Shaping an antibody against a polygalacturonase inhibitor-like protein

The surface our antibody covered was mostly loops, with a few strand residues and a short piece of helix, and it mixed aromatic rings with charged and polar groups. It belonged to a polygalacturonase inhibitor-like protein from Nelumbo nucifera. Every structure and every gain or loss of binding here came from computation, and none was checked by experiment.

The target sequence: MLSGKIPKSFGHLNCEELYLSSNKLTGDASILLRENATMTSMILSWNRLDYDLSKIKFAKNLAFLDLSHNRIRRSIPKQITELDNLQLGYNLLCGMIPFGGKVQQLGARSFVHNLCLRGAPLPDCN

The starting antibody Fv, numbered sequentially along each chain: VH: QVQLVESGGGLVKPGGSLRLSCAASGFTLSDKEMNWVRQAPGKGLEWVGRIPTLGGIDTTDHAAPVKGRFAISRDDSENTLYLQMNSLKTEDTAVYYCTTIAFVGGFNWYLYFDVWGQGTMVTVSS VL: DIQMTQSPSSLSASVGDRVTITCRAGQSVEDDLNWYQQKPGKAPKLLIYAASKLQSGVPSRFSGSGSGTDFTLTISSLQREDFATYYCQQILYLGSFGGGTKVEIK

Here is the predicted structure of the unmutated complex.
Amino acid sequence: MLSGKIPKSFGHLNCEELYLSSNKLTGDASILLRENATMTSMILSWNRLDYDLSKIKFAKNLAFLDLSHNRIRRSIPKQITELDNLQLGYNLLCGMIPFGGKVQQLGARSFVHNLCLRGAPLPDCN
Amino acid sequence: QVQLVESGGGLVKPGGSLRLSCAASGFTLSDKEMNWVRQAPGKGLEWVGRIPTLGGIDTTDHAAPVKGRFAISRDDSENTLYLQMNSLKTEDTAVYYCTTIAFVGGFNWYLYFDVWGQGTMVTVSS
Amino acid sequence: DIQMTQSPSSLSASVGDRVTITCRAGQSVEDDLNWYQQKPGKAPKLLIYAASKLQSGVPSRFSGSGSGTDFTLTISSLQREDFATYYCQQILYLGSFGGGTKVEIK
Repeated sequence: MLSGKIPKSFGHLNCEELYLSSNKLTGDASILLRENATMTSMILSWNRLDYDLSKIKFAKNLAFLDLSHNRIRRSIPKQITELDNLQLGYNLLCGMIPFGGKVQQLGARSFVHNLCLRGAPLPDCN
Repeated sequence: QVQLVESGGGLVKPGGSLRLSCAASGFTLSDKEMNWVRQAPGKGLEWVGRIPTLGGIDTTDHAAPVKGRFAISRDDSENTLYLQMNSLKTEDTAVYYCTTIAFVGGFNWYLYFDVWGQGTMVTVSS
Repeated sequence: DIQMTQSPSSLSASVGDRVTITCRAGQSVEDDLNWYQQKPGKAPKLLIYAASKLQSGVPSRFSGSGSGTDFTLTISSLQREDFATYYCQQILYLGSFGGGTKVEIK
């Protein structure tokens, strides 16, 4: 069971897929999201990650990102429209879901159980 | 190995209060989302409410018929989940189960209720 | 709370029969739909998750289909041990259950 912050050295990992789900990781995953040019898939669900998603630029090759079941805050940046798949359910996000790319094809599951997310693919109800 | 045992059921008059316990063994209760489900005699299953993991988002959720009257809590030192039931009504008469949530899959996590206790009977009658 | 309508509420069938149970959600639940079996005096047991995926240890005569709002549980050849009540559950928007279908042997 891993705990604590993601080490900065992980930004230099030379792998295409990183799977760190179901741990007790805390803090900020931005080092993995911004600086790792080789990763295409990051599965970080079921942790205690807590940072402002709105300020993040995603790495060029990232296509699959799962941050579900964490403490991710604020709004979803438009850059998520460049991803092939995204899971953000069960976090602390708020605001409109960006329109474009494959976002509206992901299903409501990718966005449910946040503070105040609105817009497709979530249903129009109040 | 993994086990849930409910207790604290009994007979109570309308308007009364009762606290149910769910003792967990074989896992750390605070690491899992926990749910309460009830079943009135001869009737179907009815979801009552949930409490997230410590790493999850902020609050418990409850079904509309019990919202404001029931509260879910846990005691990490006793590895025990509680359901506090206030302002009880005859329609609250049921067997009450606690249950764990499990997930499976890589990127698309699918949830289901996995481990169930044996249930504890609550009867609300004058 | 999402309304889940399950039908029929009960049925009688013989060993070997094909049994079909339907579940309708009040709004789309995508494929986040589970099926449980409950025998008298026992807690429910998961049969199907994600609308169509068979839980480990569940006989292959059980199958699920559907997505969105309309779902079906099928037992291809009913056995004596399949006497039970069956429940659908959506789990996308918290966890509401259908009203149940009691399967009785004829």

At the outset, the heavy-chain CDR-H3 loop reached across target Y19, I43, W46 and R109, while the light chain covered target G107, A108, R109, V112, H113 and P123. Each round made one or more swaps in the running best and was judged against it.

The first round, heavy-chain D58E+F103L with light-chain L92F, was predicted to weaken binding. Heavy-chain F103 had rested on target W46, and light-chain L92 on target A108, R109 and V112. Losing a ring at one site or adding bulk at the other may have spoiled the fit, but the variant had no reliable pose to tell us.

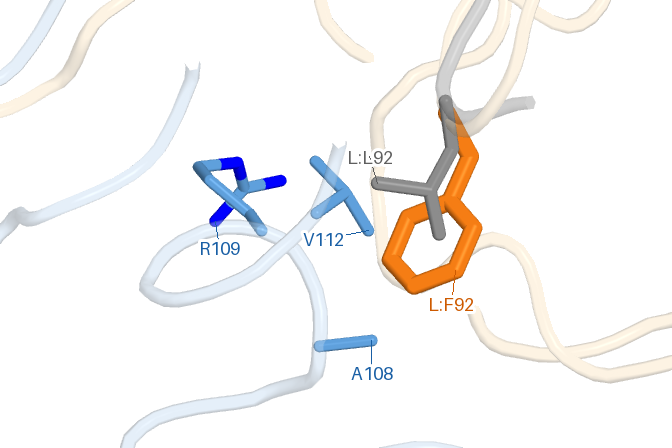
Light-chain L92F, overlaid on the earlier pose beside target A108, R109 and V112, with the old side chain gray, the new one orange and target residues blue. Only one of the repeated predictions is pictured each time, with dashes for its possible hydrogen bonds; the description keeps to bonds found in a majority of the models.

With heavy-chain L54R+G55N and light-chain Y93L, predicted affinity was lower. The backbone of heavy-chain L54 had hydrogen-bonded to target R71, so an arginine there might have met charge repulsion. Light-chain Y93 also gave up the ring that lay against target V112 and P123. The new pose was too uncertain to separate these possibilities.

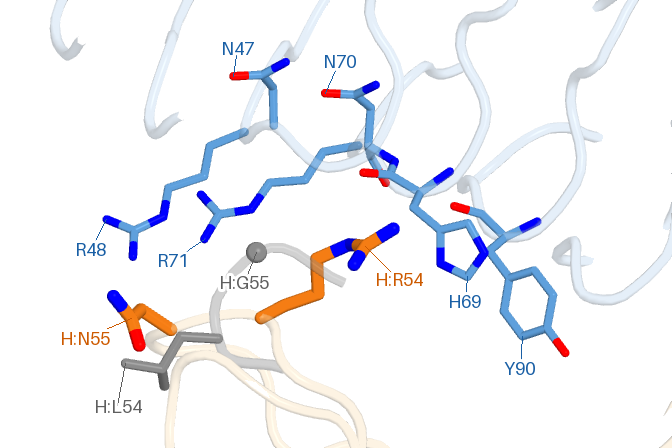
Heavy-chain L54R+G55N, overlaid on the earlier pose near target R48, N70 and R71.

Round three, heavy-chain L111E, was predicted to bind far more tightly. In CDR-H3, the leucine had only grazed target W46 and Y90, whereas the glutamate hydrogen-bonded to Y90. Heavy-chain F103 gained packing against target H69 and Y90, and heavy-chain L54 against target R71, though heavy-chain W109 lost its bond to target S45. A carboxylate apparently suited this polar spot, and the variant became the running best.

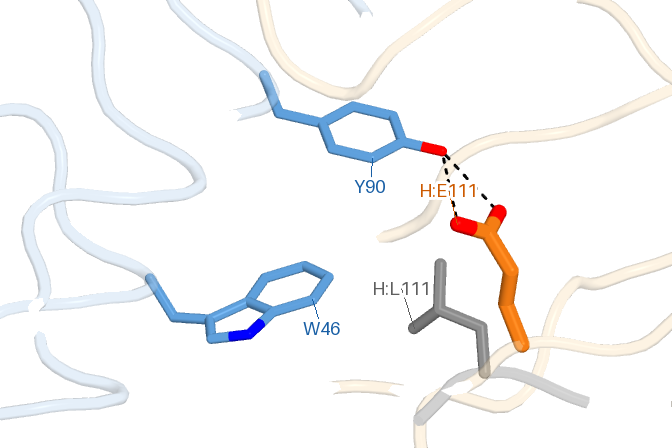
Heavy-chain L111E with target W46 and Y90.

Next came light-chain I91L, and the predicted effect was positive. This CDR-L3 position went from brushing target H113 to hydrogen-bonding with it through the backbone. Light-chain E30 gained a salt bridge to target R109, and heavy-chain W109 a backbone bond to that arginine, while losing contact with target W46 and D66. Moving the side-chain branch away from the backbone may have let the loop settle differently. The swap was kept.

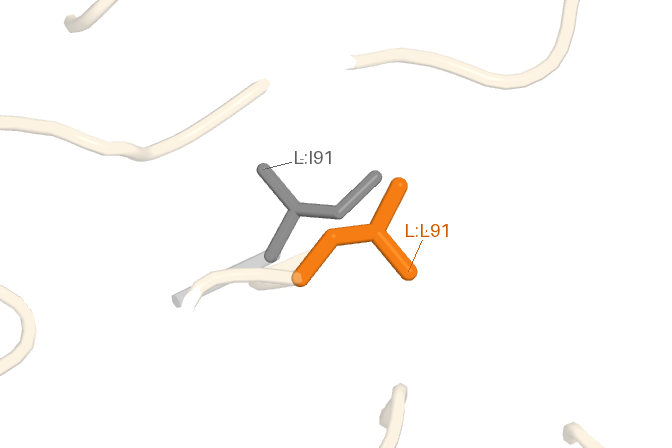
Light-chain I91L, with no target residue close enough to be drawn.

Heavy-chain L54W left predicted affinity about the same. The tryptophan lay against target R48 and R71, just as the leucine had in this CDR-H2 position. The larger ring found no new partner, and the running best stood.

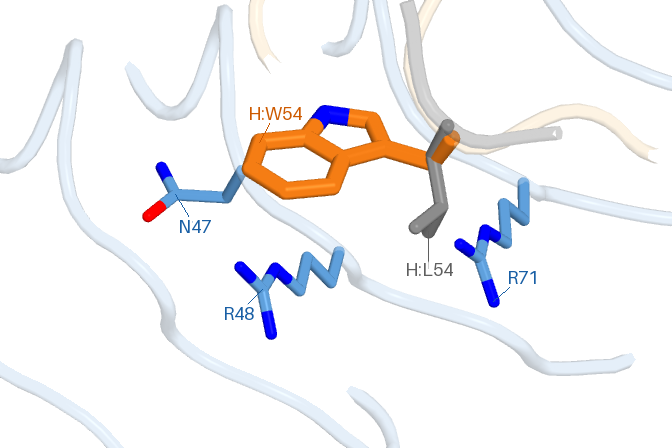
Heavy-chain L54W near target N47, R48 and R71.

Round six combined heavy-chain L54D+W109L with light-chain D31V and was predicted to be harmful. The aspartate made a salt bridge to target R71, and the new leucine preserved the backbone bond to target R109. However, light-chain V31 could not keep the salt bridge to R109, and heavy-chain F107 lost contact with target I43, L65 and D66. Those losses plausibly outweighed the new charge pair.

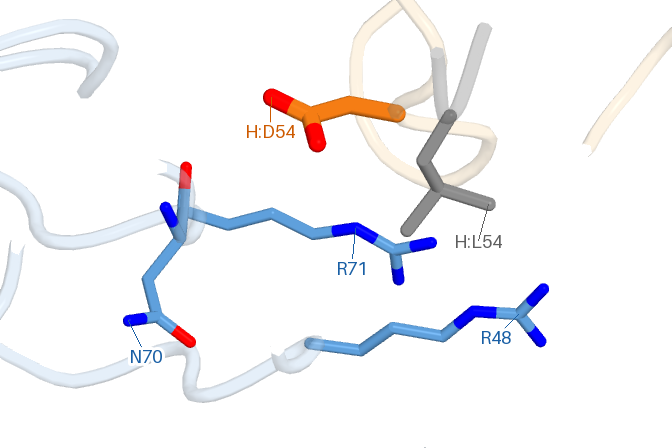
Heavy-chain L54D near target R48, N70 and R71.

For heavy-chain I101T, the predicted effect was neutral. Neither side chain touched the target steadily. Heavy-chain F107 picked up target F64 and heavy-chain W109 regained target W46, but the swap was not adopted in this round.

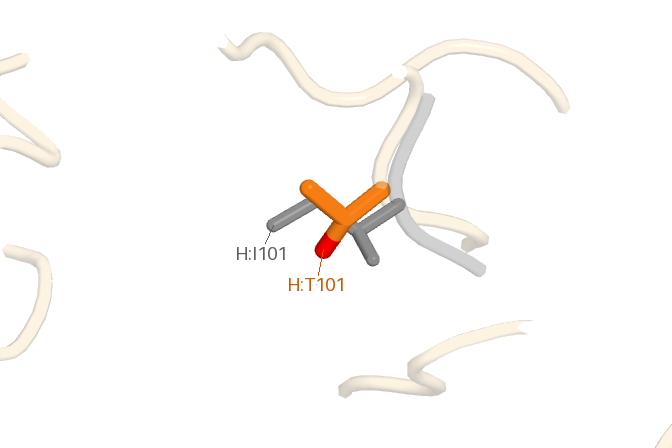
Heavy-chain I101T, with no target residue within drawing range.

Light-chain L94F was predicted to bind more weakly. Both side chains only skimmed target H113, but heavy-chain R50 lost its hydrogen bond and packing with that histidine. The cost seemed indirect, as though the larger ring had disturbed a neighbour on the other chain.

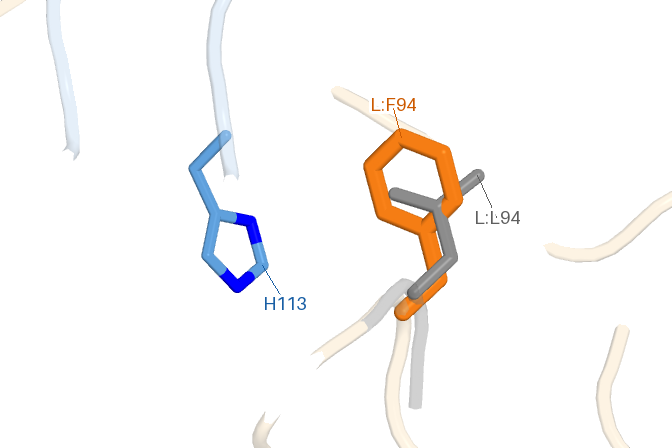
Light-chain L94F beside target H113.

In round nine, heavy-chain A102G+V104I+E111W, predicted affinity was far lower. The first two positions had no steady target contact, while the third had supplied the hydrogen bond to target Y90. Replacing that carboxylate with a bulky ring was the obvious suspect, although glycine could also have loosened the loop, and no trustworthy pose emerged.

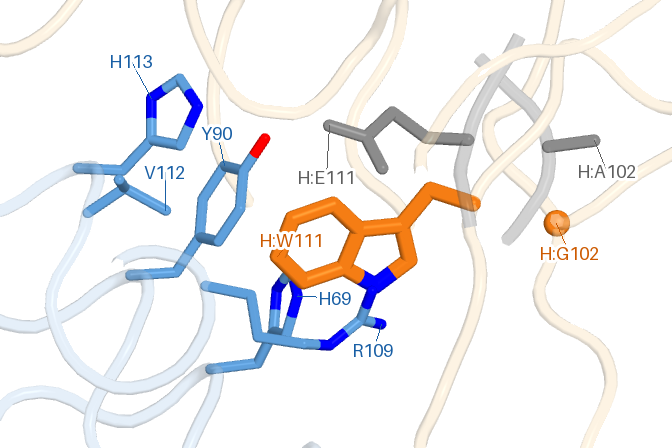
Heavy-chain A102G+E111W with target H69, Y90, R109, V112 and H113.

Heavy-chain R50T+L54Y with light-chain L92F was predicted to weaken binding greatly. Threonine was probably too short to reach target H113 as the arginine had, and the light-chain swap again put a ring where leucine had fitted against target R109 and V112. An aromatic at heavy-chain position 54 had been tolerated earlier, making it a less likely cause, but the pose could not be established.

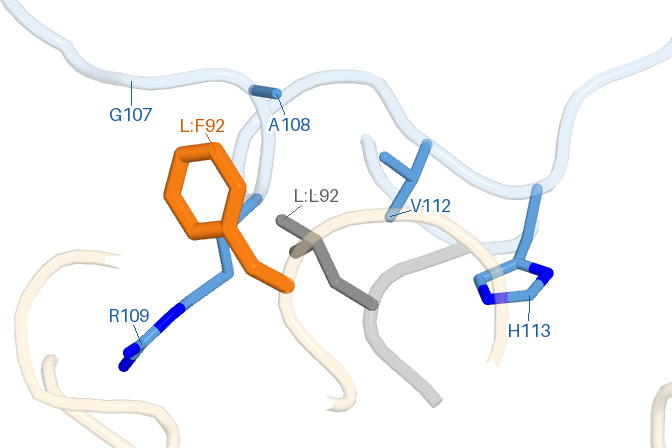
Light-chain L92F near target A108, R109, V112 and H113.

The predicted effect of heavy-chain R50H+F107A with light-chain D31R was strongly negative. These swaps altered a partner of target H113, removed a ring that had spread over target I43, L65 and their neighbours, and turned an acid paired with target R109 into a like charge. With no dependable pose, any of them could have been responsible.

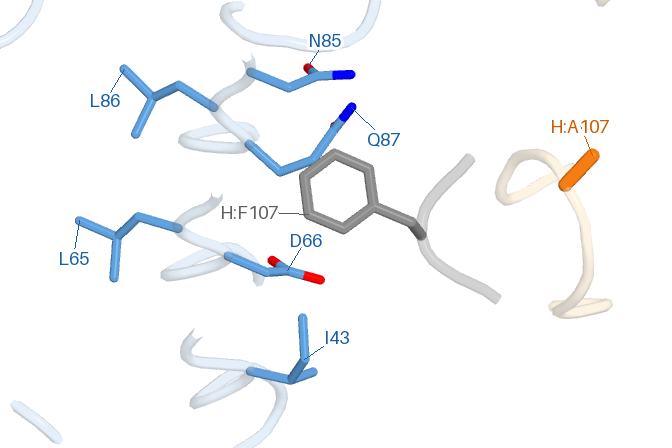
Heavy-chain F107A, overlaid on the earlier pose among target I43, L65, D66, N85, L86 and Q87.

Round twelve, heavy-chain I101T+F103P+W109K, was predicted to strengthen binding. The threonine lightly touched target W46, the proline kept the phenylalanine's packing on W46 but not on target H69 or Y90, and the lysine retained the backbone bond to target R109. The whole pose shifted. Heavy-chain D31 gained a salt bridge to target K24, heavy-chain N108 bonded to target S21, and heavy-chain F107 moved from target L65, D66 and N85 toward Y19. Proline may have favored a different loop shape, but no swap could take sole credit. All three were carried forward.

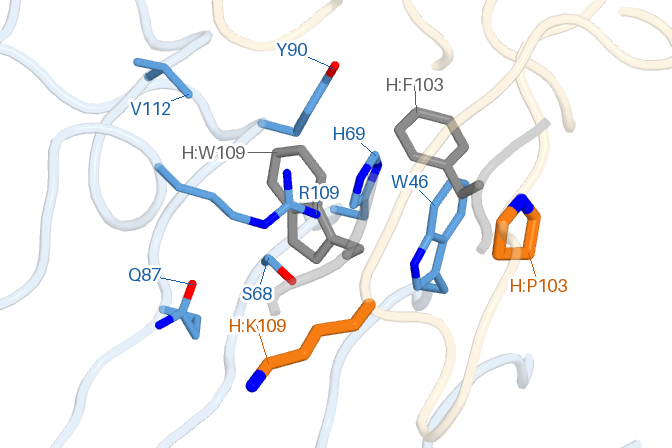
Heavy-chain F103P+W109K near target W46, H69, Y90 and R109.

Heavy-chain G106Y+F107Y with light-chain G95T was predicted to be helpful. Heavy-chain Y107 kept the packing against target Y19 and I43, and added packing and a hydrogen bond with target E17. Neither former glycine position made steady target contact, so the new hydroxyl at 107 was the simplest explanation, though effects on loop shape remained possible. This became the running best.

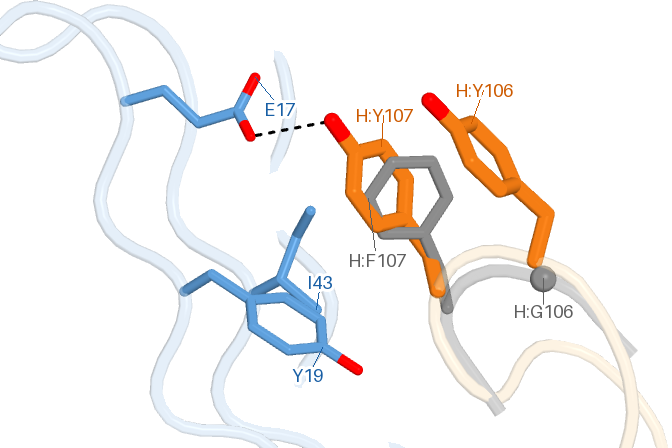
Heavy-chain G106Y+F107Y with target E17, Y19 and I43.

With heavy-chain R50V+G55Y and light-chain L91Y, the antibody was predicted to bind far more weakly. Heavy-chain Y55 gained packing on target R71, but heavy-chain V50 and light-chain Y91 both lost their predecessors' hydrogen bonds to target H113. Light-chain E30 also lost its bond to the backbone of target R109, and light-chain L92 slipped off target V112. The grip around the histidine appeared to matter more than the added packing.

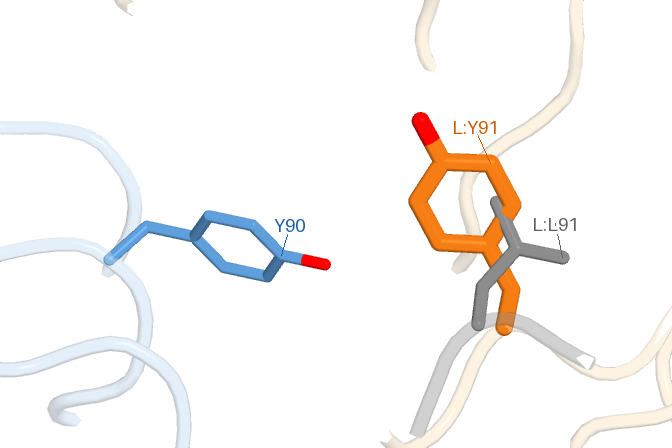
Light-chain L91Y near target Y90.

Round fifteen, heavy-chain A102G+E111W with light-chain Y93F, gave a much lower predicted affinity. By then heavy-chain E111 lay against target W46, H69 and Y90, hydrogen-bonded to H69 and formed a salt bridge with target R109. Tryptophan could not supply that charge, while the light-chain swap removed only a hydroxyl. The pose was unresolved, however, and E111W was never tried without A102G.

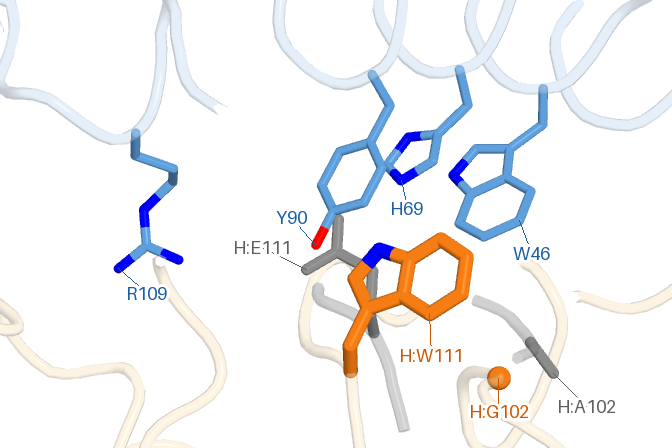
Heavy-chain A102G+E111W with target W46, H69, Y90 and R109.

The overall best was therefore the design from round thirteen, carrying heavy-chain I101T+F103P+G106Y+F107Y+W109K+L111E and light-chain I91L+G95T. It was predicted to bind far more tightly than the start, with a confidently modelled interface.

Its sequence: VH: QVQLVESGGGLVKPGGSLRLSCAASGFTLSDKEMNWVRQAPGKGLEWVGRIPTLGGIDTTDHAAPVKGRFAISRDDSENTLYLQMNSLKTEDTAVYYCTTTAPVGYYNKYEYFDVWGQGTMVTVSS VL: DIQMTQSPSSLSASVGDRVTITCRAGQSVEDDLNWYQQKPGKAPKLLIYAASKLQSGVPSRFSGSGSGTDFTLTISSLQREDFATYYCQQLLYLTSFGGGTKVEIK

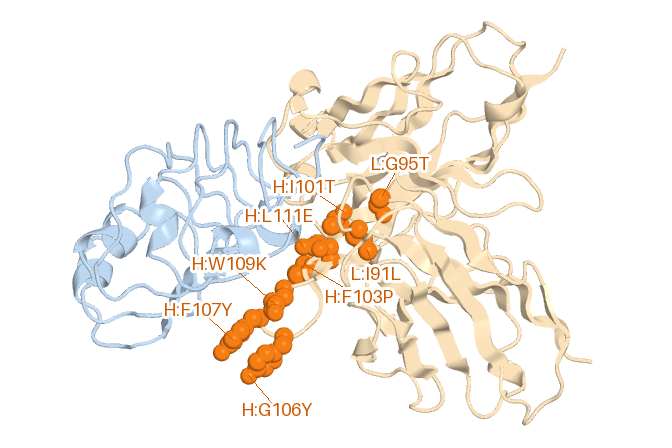
The whole final complex, with the target pale blue, the antibody pale orange and side chains that differ from the start as orange spheres.

So what did this target want? Most clearly, the predictions favored an acid at heavy-chain 111, among target H69, Y90 and R109. They favored keeping light-chain acids around R109 as well, with D32 forming a salt bridge and E30 bonding to the target backbone. Target H113 was best served by heavy-chain R50 and the backbones of light-chain L91 and L92, with L92 and Y93 providing hydrophobic cover over target V112 and, for the tyrosine, P123.

Elsewhere, the favored design placed a tyrosine at heavy-chain 107 against target E17, Y19 and I43, a polar N108 beside target S21 and S22, a compact P103 on target W46, and heavy-chain D31 between target K24 and R48. Heavy-chain 54 accepted leucine or tryptophan, and heavy-chain 109 kept its backbone bond with quite different side chains.

The predictions argued against an aromatic at light-chain 94. Less certainly, because these swaps came in groups, they also argued against rings at light-chain 91 or 92 or heavy-chain 111, against shortening heavy-chain R50 or stripping the ring from heavy-chain 107, and against removing or reversing the negative charges facing target R109.